Designing a nanobody against a ThiS family protein

The target is a ThiS family protein from Planctomycetia, or possibly one domain of it. The binder is a 118-residue nanobody.

Target sequence: MPTVFIPAQLRGLTSGQAQVEVAATTVAEAIAQLDEQFPGIRARLCQGENLIPGLQVSVDDRFTRQGLSARLQAASEVHFLPVIGGG

Starting binder: QVQLVESGGGLVQAGGSLRLSCVVSGSVSSDYLMGWYRQAPGKQRELVAAILSSGVAFYVDSVKGRFTISKDNAKKTVYLQMNSLKPEDTADYFCNLIDLEHLSDEVWGQGTQVTVSS

Computed backbone of the complex, before any changes:
Amino acid sequence: MPTVFIPAQLRGLTSGQAQVEVAATTVAEAIAQLDEQFPGIRARLCQGENLIPGLQVSVDDRFTRQGLSARLQAASEVHFLPVIGGG
Amino acid sequence: QVQLVESGGGLVQAGGSLRLSCVVSGSVSSDYLMGWYRQAPGKQRELVAAILSSGVAFYVDSVKGRFTISKDNAKKTVYLQMNSLKPEDTADYFCNLIDLEHLSDEVWGQGTQVTVSS
């Protein structure tokens, strides 16, 4: 199962958990699964169909231009990072 | 108060290597993100690579396999090892630090110029 690393600012929503495993094949699915377990977390990560401004997603060791559509594999690690510039 | 000082830039031929250093001074929280950005003339500043305080590193597609970001906690220094340099890597390179507990505490260095000649 992919592992989502929870930003420190959001760990109040995940009961202090820094990592959450989700049954997902895309970043969008991962966020939906997180929001199902921890209501409100999607609103902190997304604005409409995009990540909030100033937030980027990485899958494993790559920043992806596909954003929420990026595909995940079973061992994928997902990070949400406050980086400037976007791709 | 945190300050960042970059060094290691210079002129290099295509295919060459450089190592950039970013020395951190001041108090840094235990949860941070540091990154290298670059800006070519007439272009927007773009992310190159980033590293978490845990040591986990991330890259954009254009540099993956050629560049390596790393850190030395004892020296309070973050490095960017740049191999197989191309003329399109020519830019000012900037180090950045973001306190992940206080997202408004973003800090930038002054930059170091990298020029890759063909």

The site spans the target's strand residues S58, H79, L81 and P82, loop residues D60 to F63, V83, I84 and G86, and helical residues A8, Q9 and R11. Numbering is sequential along each chain, not an antibody scheme, and residues belong to the binder unless marked as the target's.

All structures here are computed, and every effect on binding is a prediction drawn from them, not a measurement. Each candidate is built on and compared with the baseline, the best design so far.

1. Problem: How is the thermodynamic favourability of binding affected by F58→W in CDR2? Solution: It is predicted to fall sharply. F58 nestles against target S58, D61, F63, H79 and L81, whereas the tryptophan candidate cannot be placed reliably on the target. The larger double ring probably does not fit there.

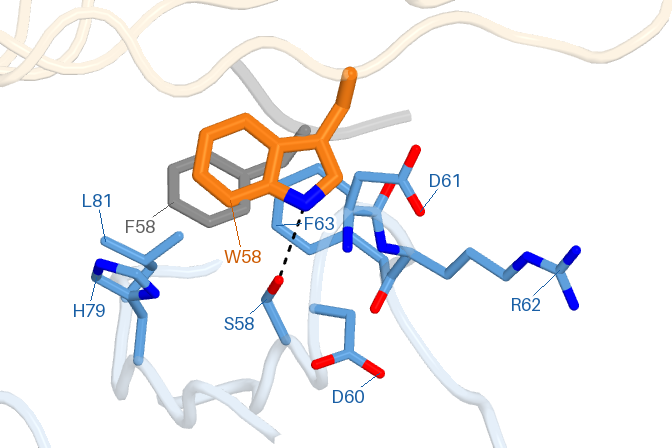
F58→W beside target S58, D61, F63, H79 and L81, with the old side chain gray, the new one orange and target residues blue. In every panel, a dashed line is a polar contact in that particular model; the description keeps to bonds found in a majority of the models.

2. Problem: Does V56→L in CDR2 strengthen binding? Solution: No, predicted binding stays about the same. Valine only grazes target H79, and the longer leucine rests against it. The added contact seems to be worth little, and V56 stays.

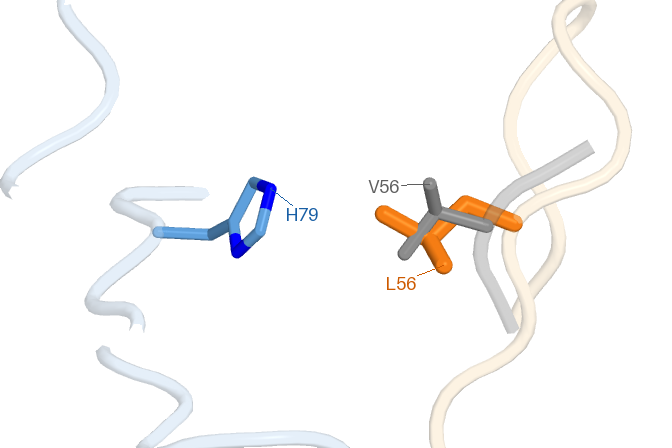
V56→L beside target H79.

3. Problem: What does I98→F in CDR3 do to affinity? Solution: It reduces predicted affinity. Both side chains lie against target P82. Elsewhere, K64 gains contact with target D61, while E101 loses its backbone hydrogen bond to target Q9. The bulkier ring may disturb CDR3 without finding a new partner, so I98 is kept.

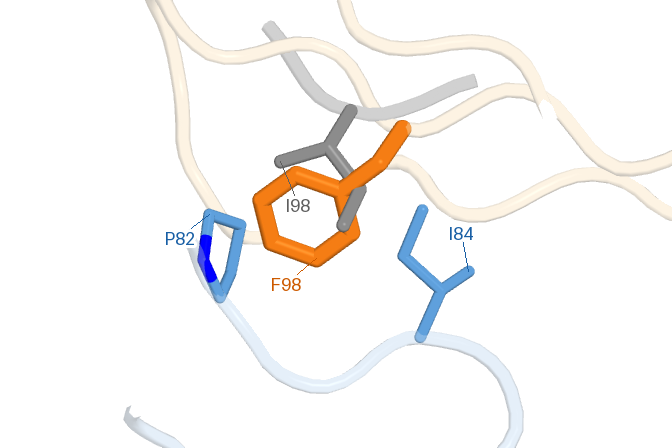
I98→F with target P82 and I84.

4. Problem: How does Y59→F in CDR2 affect the favourability of binding? Solution: It goes down in the prediction. With either residue, the backbone hydrogen-bonds to the backbone of target D61 and F63, so the contacts do not explain the loss. The tyrosine hydroxyl may help support the binder's own structure.

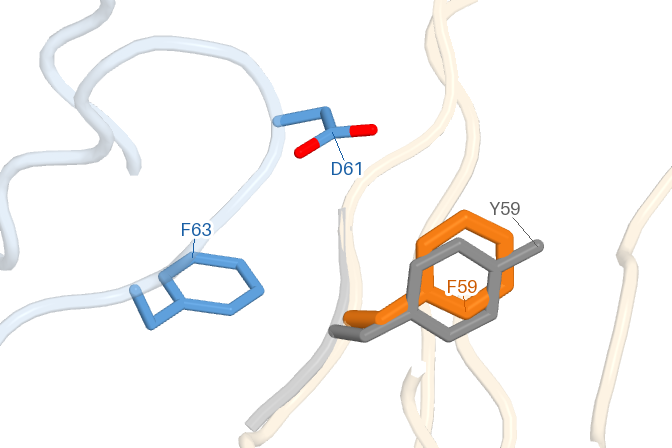
Y59→F with target D61 and F63.

5. Problem: Do S54→T in CDR2 and E101→D in CDR3 together strengthen binding? Solution: No, modelled binding is about the same. Neither serine nor threonine at 54 keeps in touch with the target. The backbone hydrogen bond from E101 to target Q9 fades to a glancing contact with aspartate, while K64 settles against target D61. That bond appears dispensable, and neither change is kept.

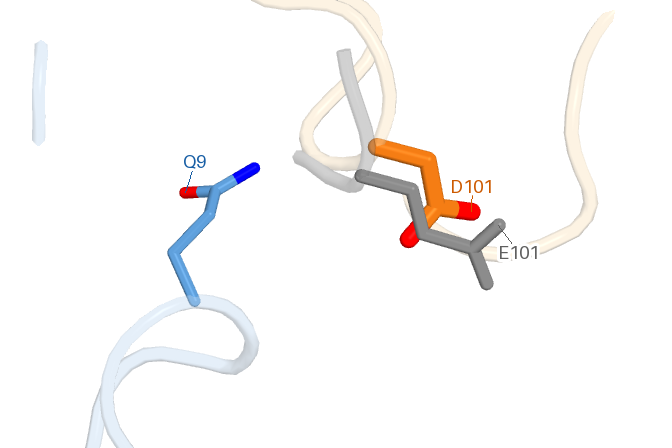
E101→D beside target Q9.

6. Problem: What does F58→I do to affinity? Solution: It leaves predicted affinity roughly alone. Isoleucine retains target S58, D61 and F63 and adds R62, but gives up H79 and L81. Meanwhile L52 meets target H79, K64 meets target D61, and E106 hydrogen-bonds to the backbone of target G85. These gains may offset the missing ring.

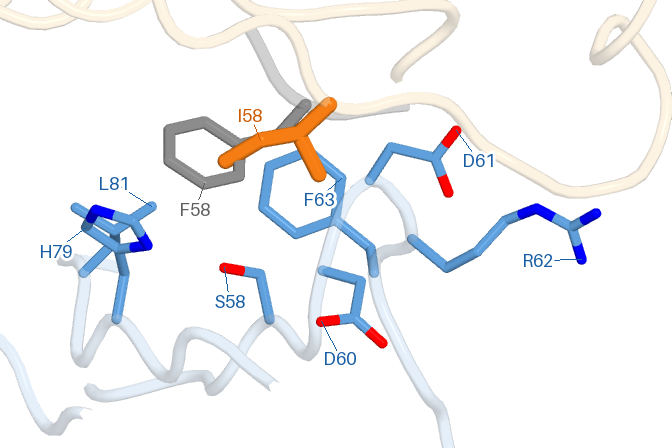
F58→I among target S58, D61, R62, F63, H79 and L81.

7. Problem: How is the favourability of binding affected by F58→L? Solution: It is essentially unaffected in the model. Leucine also holds target S58, D61 and F63 while releasing H79 and L81. Again L52 takes up target H79, and E106 bonds to the backbone of target G85. A smaller hydrophobic side chain seems adequate, but F58 stays.

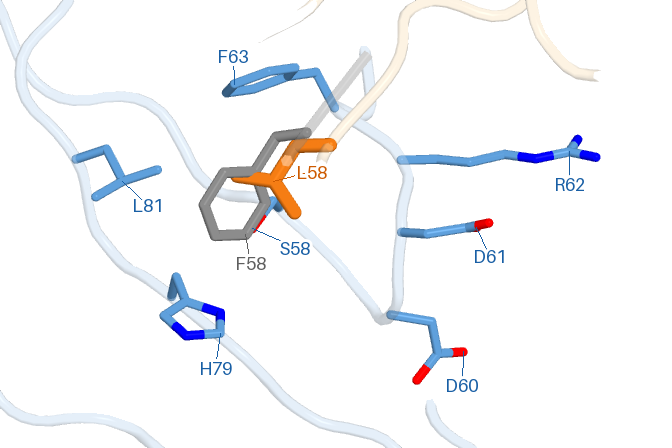
F58→L among target S58, D61, F63, H79 and L81.

8. Problem: Does L52→W in CDR2 strengthen binding? Solution: No, binding is expected to be much weaker. L52 only brushes target H79 and L81, and with tryptophan the model finds no dependable arrangement of the complex. A light contact need not mean spare room, and the large ring may crowd the target's strand.

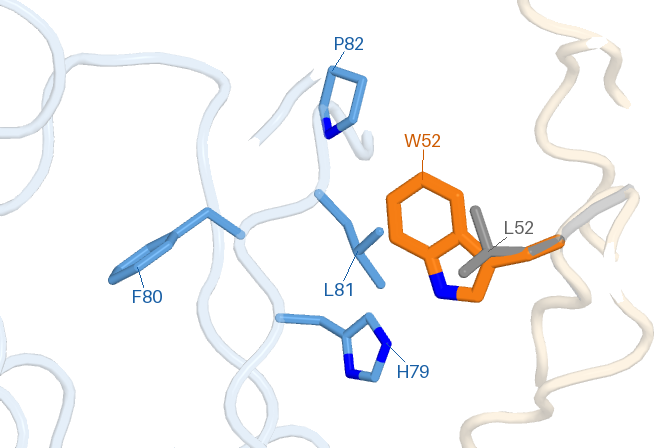
L52→W, laid onto the earlier design's pose, with target H79, F80, L81 and P82.

9. Problem: What do Y59→H and I98→L together do to affinity? Solution: They greatly reduce predicted affinity. In the baseline, Y59 pairs through its backbone with target D61 and F63, and I98 rests on target P82. The candidate has no trustworthy bound structure. Both positions have proved sensitive before, so either change, or both, could be responsible.

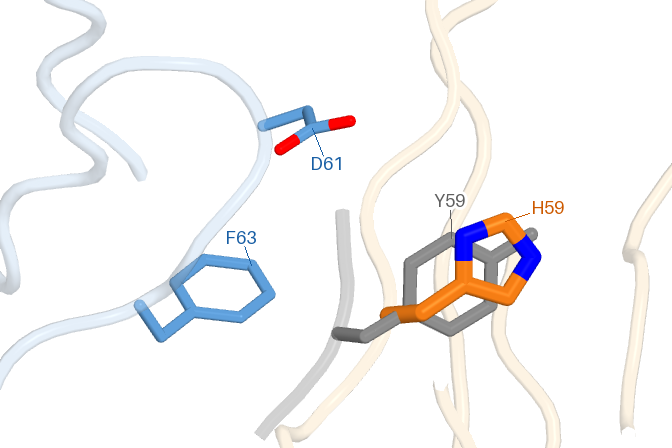
Y59→H with target D61 and F63.

10. Problem: How does D31→E in CDR1 affect the favourability of binding? Solution: It goes up in the prediction. Aspartate merely skims target A8, while glutamate forms a salt bridge with target R11. The extra methylene probably brings the negative charge within reach of the arginine, outweighing the loss of L100's backbone hydrogen bond to target Q9. This candidate becomes the baseline.

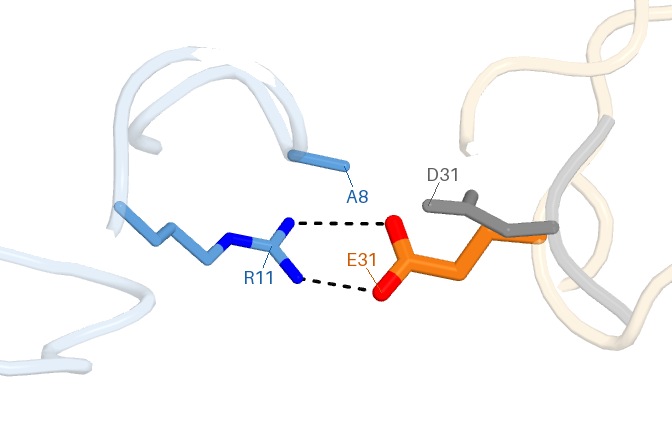
D31→E with target A8 and R11.

11. Problem: Does E31→V strengthen binding? Solution: No, predicted binding gets much weaker. Uncharged valine loses the salt bridge to target R11 and makes no lasting contact. L33 gains target P82 and I84, but L47 leaves target V83, and K64 lies close to the similarly positive target R62. The lost bridge and these wider shifts probably both contribute, and E31 stays.

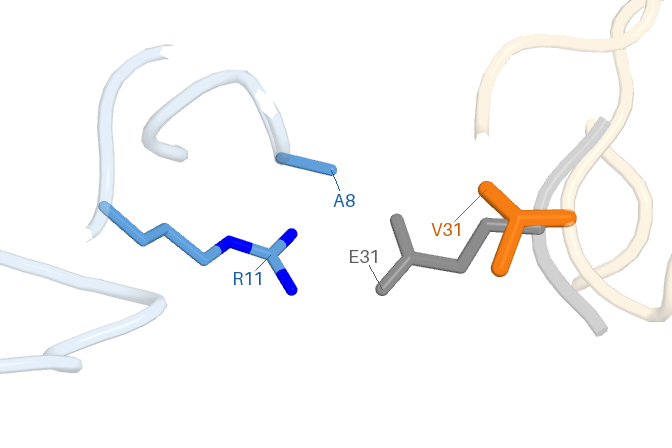
E31→V with target A8 and R11.

12. Problem: What does L103→P in CDR3 do to affinity? Solution: It leaves computed affinity about where it was. Leucine touches target Q9, proline touches both Q9 and P82, and I98 gains target I84. The extra nonpolar contact brings no clear advantage here, so the baseline is unchanged.

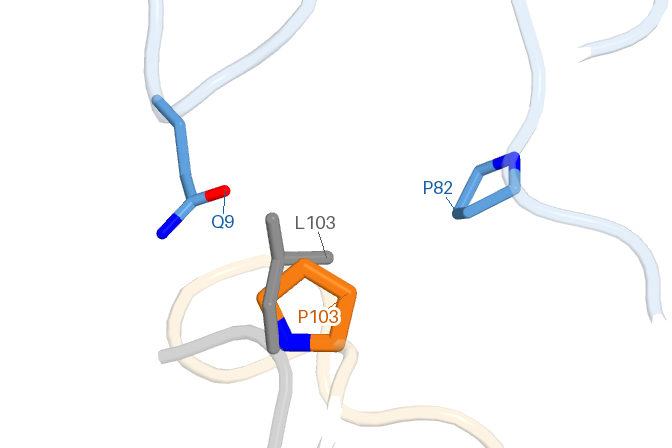
L103→P with target Q9 and P82.

13. Problem: How is the favourability of binding affected by E31→S together with I98→Q? Solution: It is predicted to go down. Serine gives up the salt bridge to target R11 and has no steady partner. Glutamine still lies on target P82, but puts a polar amide against a nonpolar ring. Either could be costly, and this candidate cannot separate them.

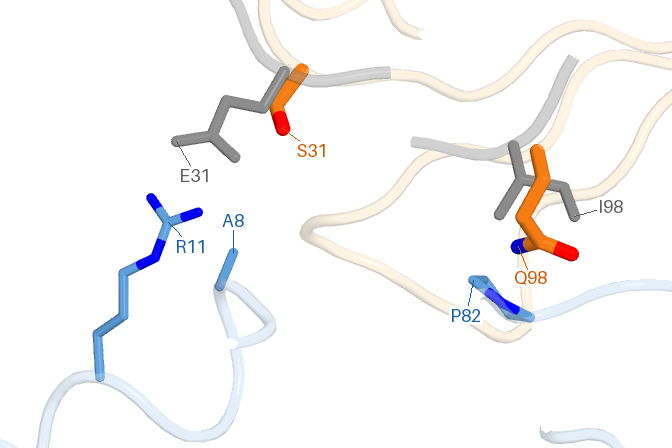
E31→S and I98→Q with target A8, R11 and P82.

14. Problem: Does F58→Y strengthen binding? Solution: No, modelled binding is far weaker. Adding only a hydroxyl to the ring that sits among target S58, D61, F63, H79 and L81 leaves the complex without a convincing placement. Since isoleucine and leucine are tolerated and tryptophan is not, the space probably suits nonpolar side chains no larger than phenylalanine.

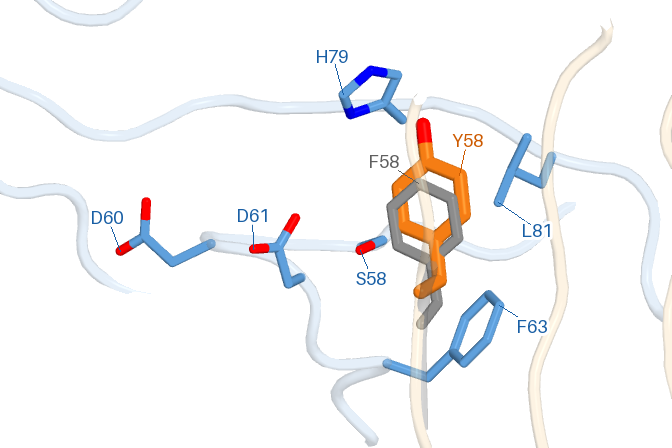
F58→Y among target S58, D61, F63, H79 and L81.

15. Problem: What does E106→Y in CDR3 do to affinity? Solution: It raises predicted affinity. Glutamate lies against target I84. Tyrosine covers both P82 and I84 of the target and hydrogen-bonds to the P82 backbone, while L33 also gains that proline. An aromatic ring plausibly suits this hydrophobic stretch better than a charged group does. This candidate is the new baseline.

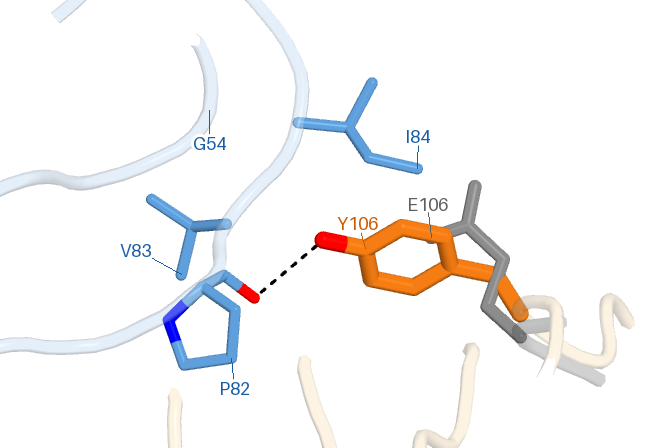
E106→Y with target P82, V83 and I84.

16. Problem: How do S29→P in CDR1 and L103→P together affect the favourability of binding? Solution: It is predicted to go up. Position 29 has no steady target contact before or after, while P103 keeps target Q9 and adds P82. L33 loses target P82, and E101 loses its backbone hydrogen bond to target Q9. The prolines may stiffen their loops, but the contacts do not settle the cause. L103→P alone was neutral on an earlier baseline and S29→P is untested alone, so neither can take sole credit. Both enter the baseline.

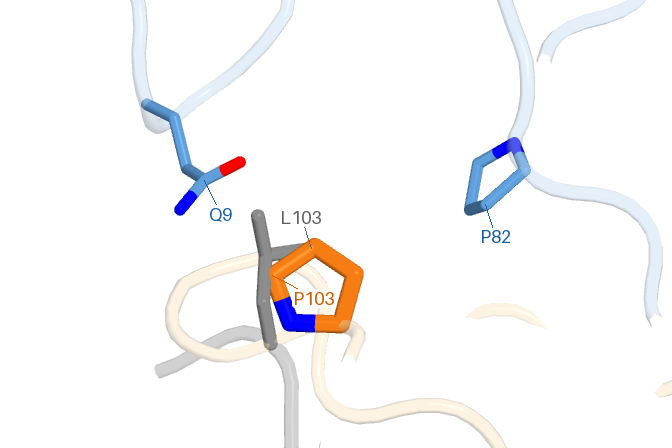
L103→P with target Q9 and P82.

17. Problem: Does E101→Y strengthen binding? Solution: No, predicted binding stays about the same. E101 now only skirts target A8 and Q9, whereas tyrosine leans on A8 and restores the backbone hydrogen bond to Q9. As with aspartate, this position seems to matter little, and E101 stays.

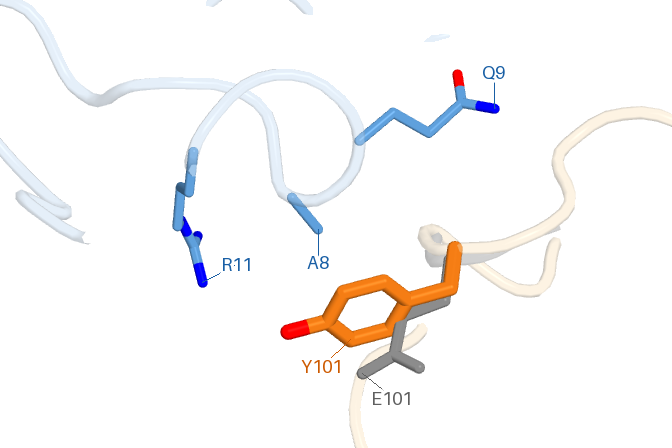
E101→Y with target A8, Q9 and R11.

18. Problem: What do L100→F and Y106→L, both in CDR3, do to affinity? Solution: They reduce predicted affinity greatly. F100 adds target A8 to the existing contact with target P82, L106 still meets target I84 as tyrosine does, and L33 regains target P82. However, Y37 loses target V83, K64 loses its packing against target D61, and P103 loses target Q9. The binder may be seated less well, through extra bulk at 100, the missing ring at 106, or both. Neither change is kept.

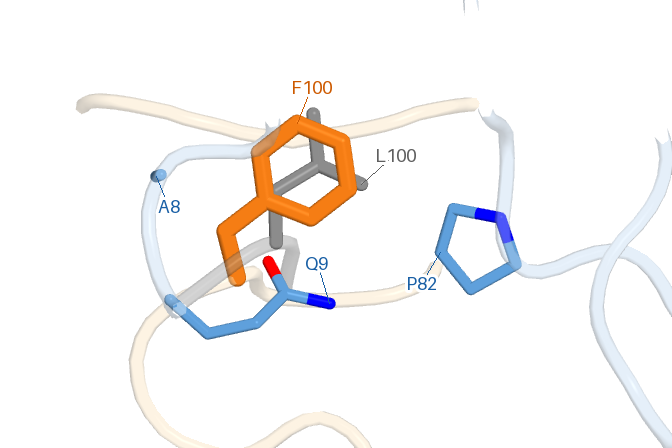
L100→F with target A8, Q9 and P82.

The best design is candidate 16, which carries S29→P, D31→E, L103→P and E106→Y. It is predicted to bind far better than the starting binder, and its interface is modelled with confidence.

Final binder: QVQLVESGGGLVQAGGSLRLSCVVSGSVPSEYLMGWYRQAPGKQRELVAAILSSGVAFYVDSVKGRFTISKDNAKKTVYLQMNSLKPEDTADYFCNLIDLEHPSDYVWGQGTQVTVSS

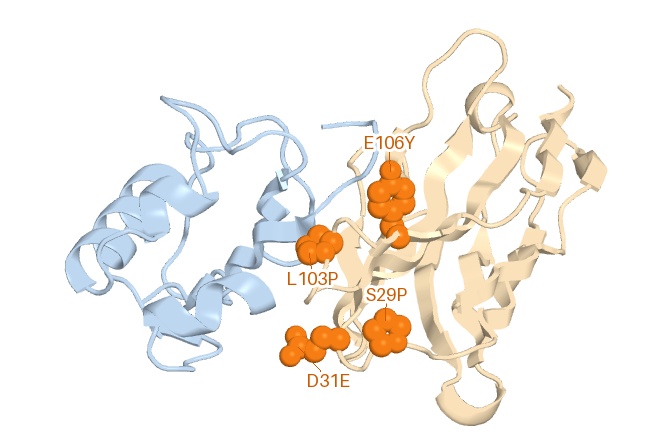
The whole final complex, with the target pale blue, the binder pale orange and side chains that differ from the start as orange spheres.

What does this target want from a binder? The predictions favor hydrophobic cover from target L81 to I84, supplied by L33, Y37, I98, L100, P103, Y106 and W108, with Y37 also hydrogen-bonding to the target's I84 backbone. Tyrosine is preferred over glutamate at 106, and isoleucine over phenylalanine at 98. Around target F63, the modelled interface rests on L47, A50, V60 and a nonpolar residue at 58, where phenylalanine, leucine and isoleucine all serve. Position 59 pairs with the target's backbone and does best as tyrosine.

The predictions also favor complementary charges, above all glutamate at 31 to reach target R11. The binder's D61 pairs with target R62 and its K64 with target D61, though neither binder residue is varied here. Prolines at 29 and 103 are favored as a pair, while the changes tried at 54, 56 and 101 offer little. The models advise against tryptophan at 52 or 58, tyrosine at 58, and removing the charge at 31 or the hydroxyl at 59.